Interviewer: The target is BFR47_06695, a UPF0260 protein from Pseudomonadota, or possibly one domain of it. What is its binding site like, given these sequences?

Target: MQADFWYTKSLEEMSDGEWEALCDGCGKCCLNKLIDEDTDELVHTNVACELLNTHSCACSDYGNRFAKVPDCLKITRDKLDDYYWLPSTCAYRLLAEGQSLPSWHPLRTGSKSAMHKAGQSVRGKVVPESRAGNWEDHIITWAR

Starting minibinder, 71 residues: NSARESAELLAEILRLLRILGRYAPENDFVDRYEERATERVARGGMSLRKIRRKIRILRLMVESAAREAAQ

Designer: The site combines an acidic stretch of strand and loop with a partly hydrophobic segment near the end of the target chain. The binder faces it mainly with helices 2 and 3. All structures and binding outcomes here are computed, not measured.

Interviewer: What happens with I57N and A65M together in binder helix 3?

Designer: Predicted binding is greatly reduced. I57 rests against target V43, E136 and I139, while A65 only grazes target T141. The mutant cannot be placed reliably. Asparagine may suit that largely hydrophobic patch poorly, or methionine may crowd the interface, but their effects cannot be separated.

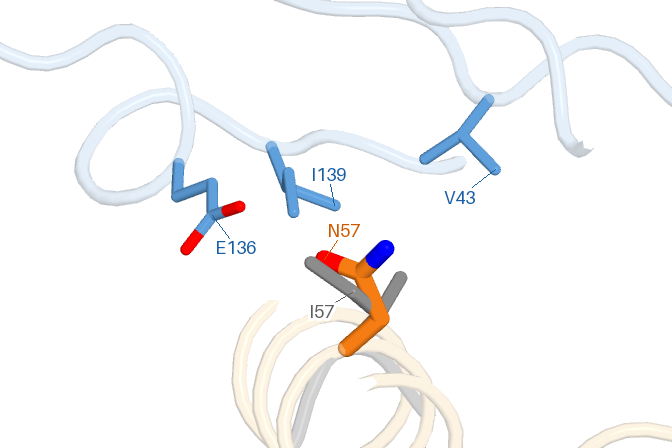
I57N is overlaid on the earlier pose, with the old side chain gray, the new one orange, and target V43, E136 and I139 blue. Each close-up shows one of several predicted models, with close polar atoms joined by dashes; only those that persist from model to model count as bonds in the text.

Interviewer: What about F29L, in helix 2?

Designer: The predicted effect is strongly negative. F29 lies against target E41 and R144, and with leucine the binding arrangement is uncertain. Hydrophobicity alone seems insufficient; a flat ring may fit those long side chains better.

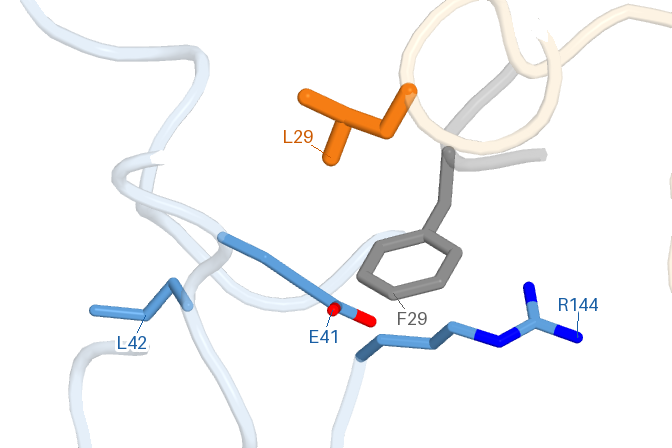
F29L is shown with target E41, L42 and R144.

Interviewer: And F29N at the same position?

Designer: This also sharply reduces predicted binding. Asparagine is small and polar, so it probably cannot replace the ring's surface against target E41 and R144, though its own contacts are unresolved.

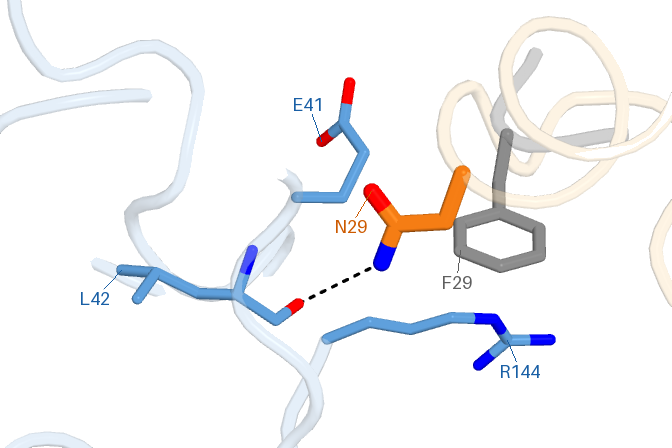
F29N appears beside target E41, L42 and R144.

Interviewer: How does the mutant with R40Y and S64Y fare?

Designer: Its predicted binding is much reduced. In helix 2, R40 forms a salt bridge with target D38. In helix 3, S64 hydrogen-bonds to the backbone of target I139 and T141 and touches I140. No dependable complex emerges, so the lost charge, the added bulk at 64, or both could be responsible.

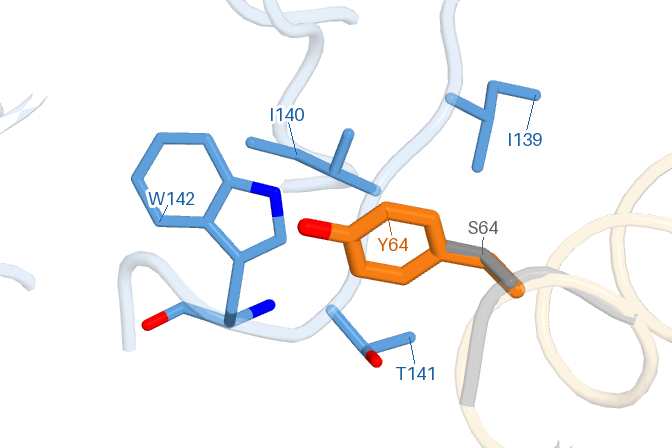
S64Y is overlaid on the earlier pose near target I139, I140, T141 and W142.

Interviewer: What does F29I do?

Designer: It has a large negative predicted effect. Isoleucine branches close to the backbone and may not cover target E41 and R144 as phenylalanine does, but the model is too uncertain to show this.

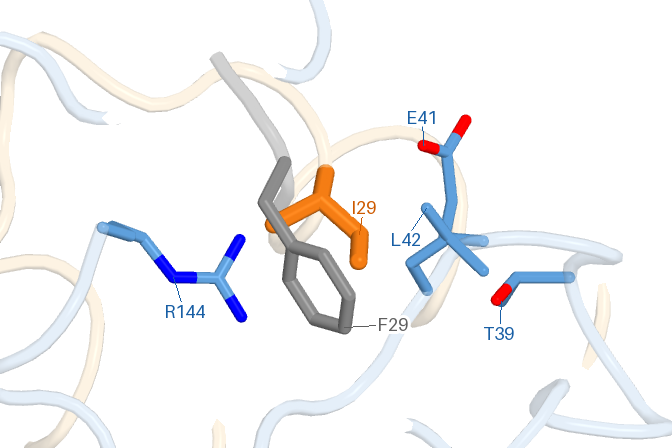
F29I is drawn with target T39, E41, L42 and R144.

Interviewer: And S64H on its own?

Designer: Predicted binding is steeply reduced. Serine's small hydroxyl sits right against the target backbone. The mutant has no trustworthy placement, but I infer that a ring is too bulky for that close approach.

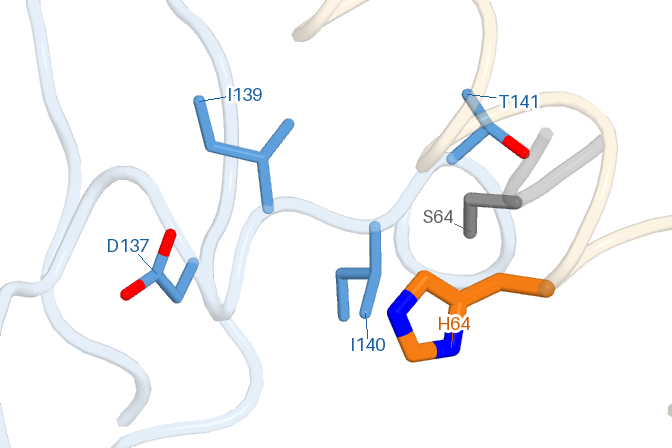
S64H is shown near target D137, I139, I140 and T141.

Interviewer: What follows from R32D, in helix 2?

Designer: The predicted effect is heavily negative. R32 lies along target E41 and forms a salt bridge with it. Aspartate would trade that attraction for likely repulsion, which may explain why the binder has no clear docking position.

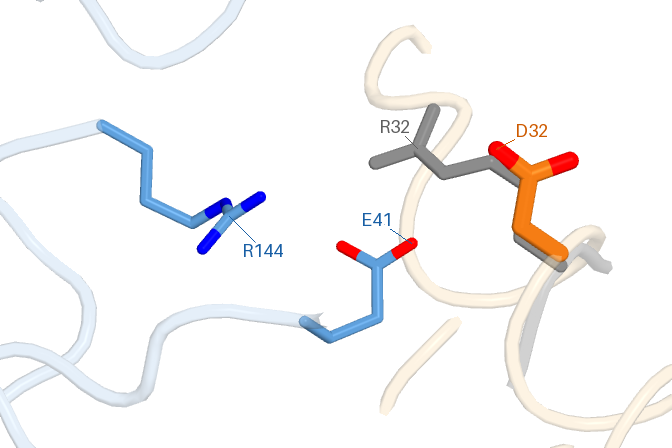
R32D is overlaid on the earlier pose beside target E41 and R144.

Interviewer: How about L60H with M61T, in helix 3?

Designer: Together they greatly reduce predicted binding, and the starting design remains the current lead. L60 touches target I139, while M61 nestles among target V43, I139 and T141. Both replacements are more polar and could weaken this packing, although the new contacts are unknown and neither can be blamed individually.

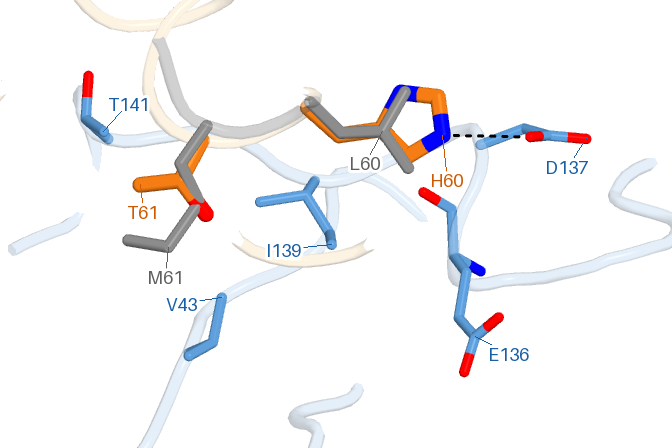
L60H and M61T appear with target V43, E136, D137, I139 and T141.

Interviewer: And L60K alone?

Designer: Predicted binding is improved, making this mutant the current lead. Lysine keeps leucine's contact with target I139, and it also touches target E136, hydrogen-bonds to that residue's backbone and forms a salt bridge with target D137. Its carbon chain and charged tip seem well suited to a spot where hydrophobic surface meets acidic surface.

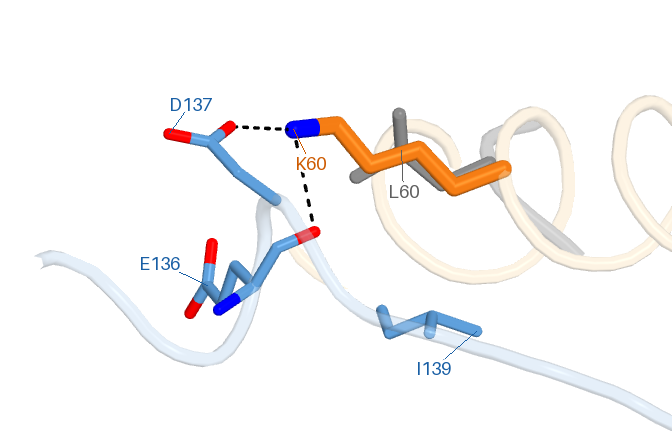
L60K is shown with target E136, D137 and I139.

Interviewer: With K60 carried forward, what do K54R and M61L do?

Designer: Their predicted effect is strongly negative. K54, in helix 3, pairs with target D36 and D38, and M61 contacts target V43, I139 and T141. The mutant's placement is unreliable. Charge and hydrophobicity are conserved, so shape probably matters at one or both positions.

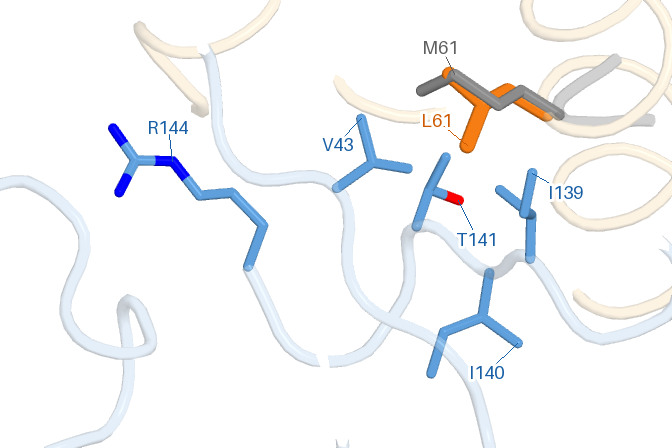
M61L is drawn with target V43, I139, I140, T141 and R144.

Interviewer: What about I57V with S64L?

Designer: Predicted binding is sharply reduced. In the current lead, I57 meets target V43, E136 and I139, and S64 hydrogen-bonds to both the backbone and side chain of target T141. Valine has less reach, while leucine adds bulk and removes the hydroxyl. Either could matter, and there is no credible complex to inspect.

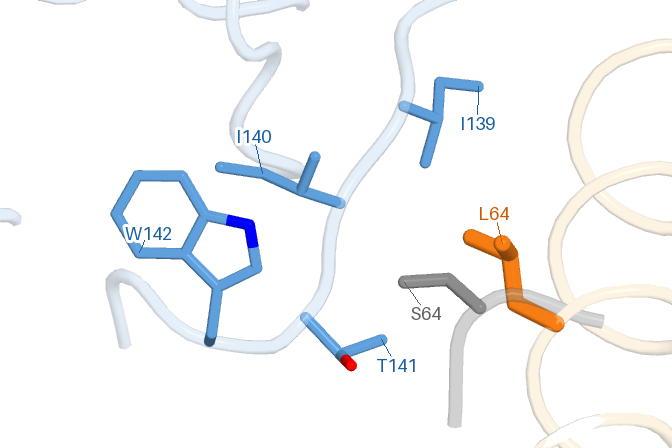
S64L appears near target I139, I140, T141 and W142.

Interviewer: How does F29K compare with the current lead?

Designer: It has a large negative effect on predicted binding. Lysine could in principle pair with target E41, but it gives up the ring and might repel target R144. Where this mutant sits remains unclear.

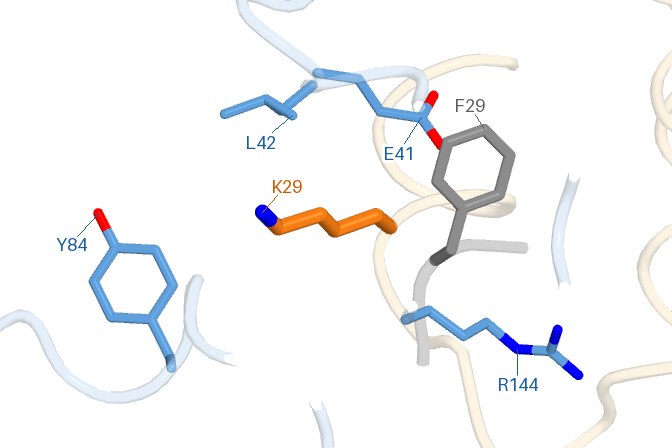
F29K is shown with target E41, L42, Y84 and R144.

Interviewer: What happens with A24M and A37I?

Designer: The predicted effect is positive, and both substitutions join K60 in the current lead. A24, in a binder loop, has no consistent target contact, whereas methionine reaches target T141 and R144. In helix 2, A37 only brushes target T39, while isoleucine settles against it. Binder K50 and R53 also gain packing with target E37 and E136, respectively. The larger side chains plausibly fill unused space, though neither can be credited alone.

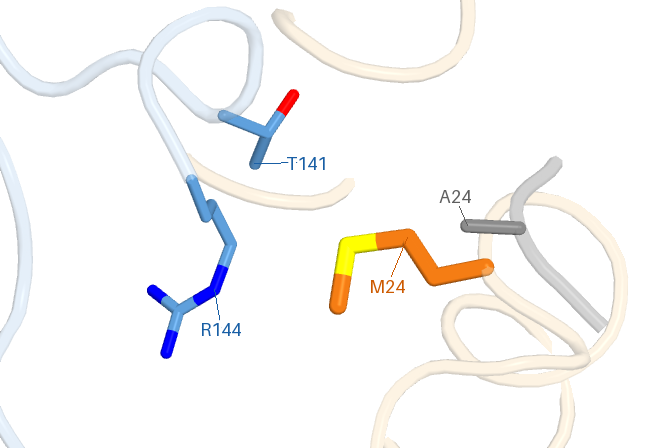
A24M is drawn beside target T141 and R144.

Interviewer: And N27D, in the loop before helix 2?

Designer: This improves predicted binding, so the current lead now carries D27 too. Asparagine makes only glancing contact with target R144, but aspartate forms a salt bridge with it. The side chains are similar in size, which points to charge as the reason.

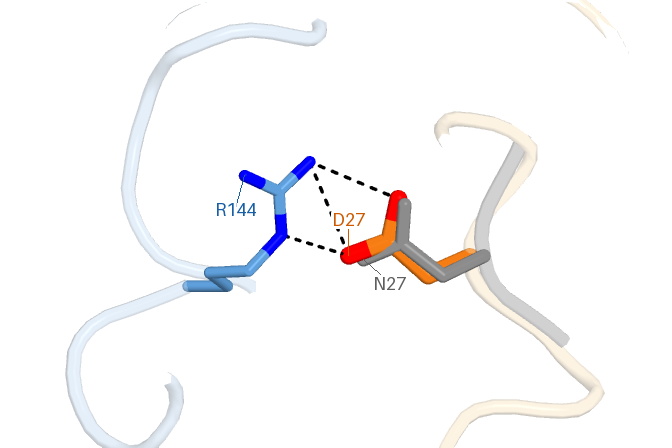
N27D is shown next to target R144.

Interviewer: What does K54R do by itself?

Designer: Predicted binding is greatly reduced, so lysine stays. Arginine keeps the salt bridges to target D36 and D38 and even adds packing against D36, so its own contacts do not explain the result. Elsewhere, binder Y33 loses packing with target D36, binder K50 its salt bridge to target E37, and binder I57 its contact with target E136. The larger group may disturb the surrounding fit.

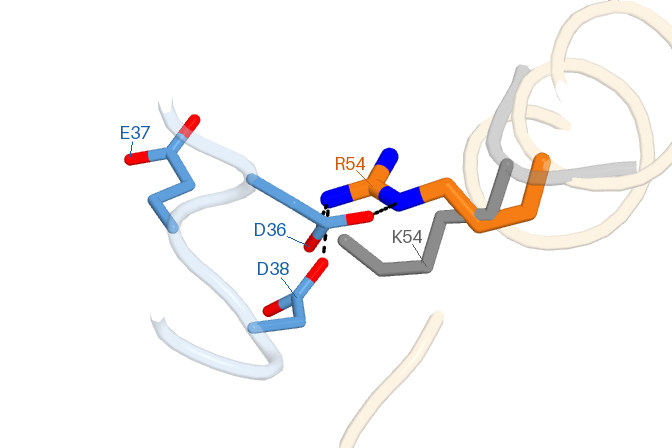
K54R appears with target D36, E37 and D38.

Interviewer: And F29V?

Designer: The predicted effect is strongly negative. Valine still touches target E41 and R144, and binder S64 gains packing with target T141, but binder M61 loses contact with target V43. The smaller side chain may shift how the binder sits, though the contacts only partly explain so large a loss.

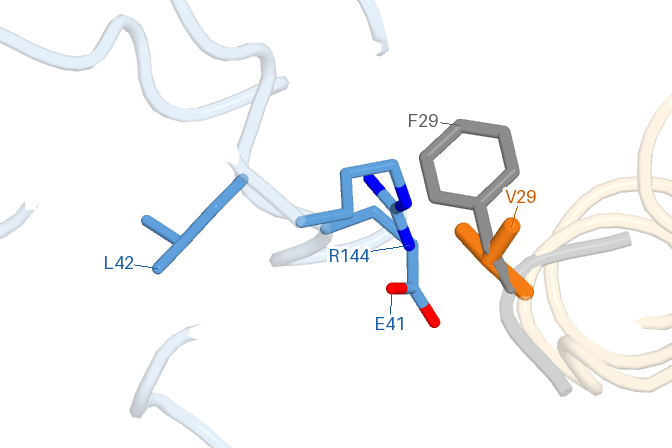
F29V is drawn with target E41, L42 and R144.

Interviewer: Which design comes out best overall?

Designer: The one carrying A24M, N27D, A37I and L60K, whose predicted binding is greatly improved over the start.

Its sequence is: NSARESAELLAEILRLLRILGRYMPEDDFVDRYEERITERVARGGMSLRKIRRKIRILRKMVESAAREAAQ

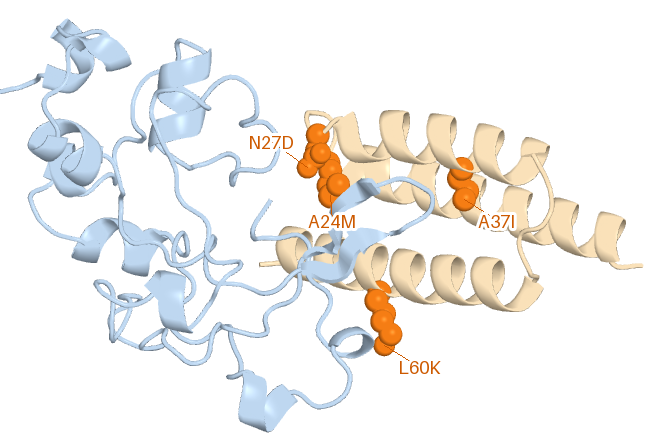
The final complex shows the target in pale blue and the binder in pale orange, with side chains that differ from the start as orange spheres.

Interviewer: So what does this target want from a binder?

Designer: The predictions favor positive side chains facing its acidic residues: binder R32 and R36 at target E41, binder R40, K50 and K54 along target D36 to D38, and binder R53 and K60 at target E136 and D137. Target R144 calls for the opposite charge, supplied by binder D27.

They also favor closely fitted packing. That means binder F29 against target E41 and R144, and hydrophobic binder I57 and M61 over target V43 and I139, although the evidence for 57 and 61 comes from paired substitutions. Binder M24 and I37 help as a pair. Binder Y33 hydrogen-bonds to target D36, and a small serine at binder 64 does the same with target T141.

On the binder, the predictions argue against replacing the ring at 29 with an aliphatic or polar side chain, adding bulk at 64, or putting an acid at 32. Even arginine for lysine at 54 is disfavored, which suggests that a side chain must match this surface in shape as well as charge.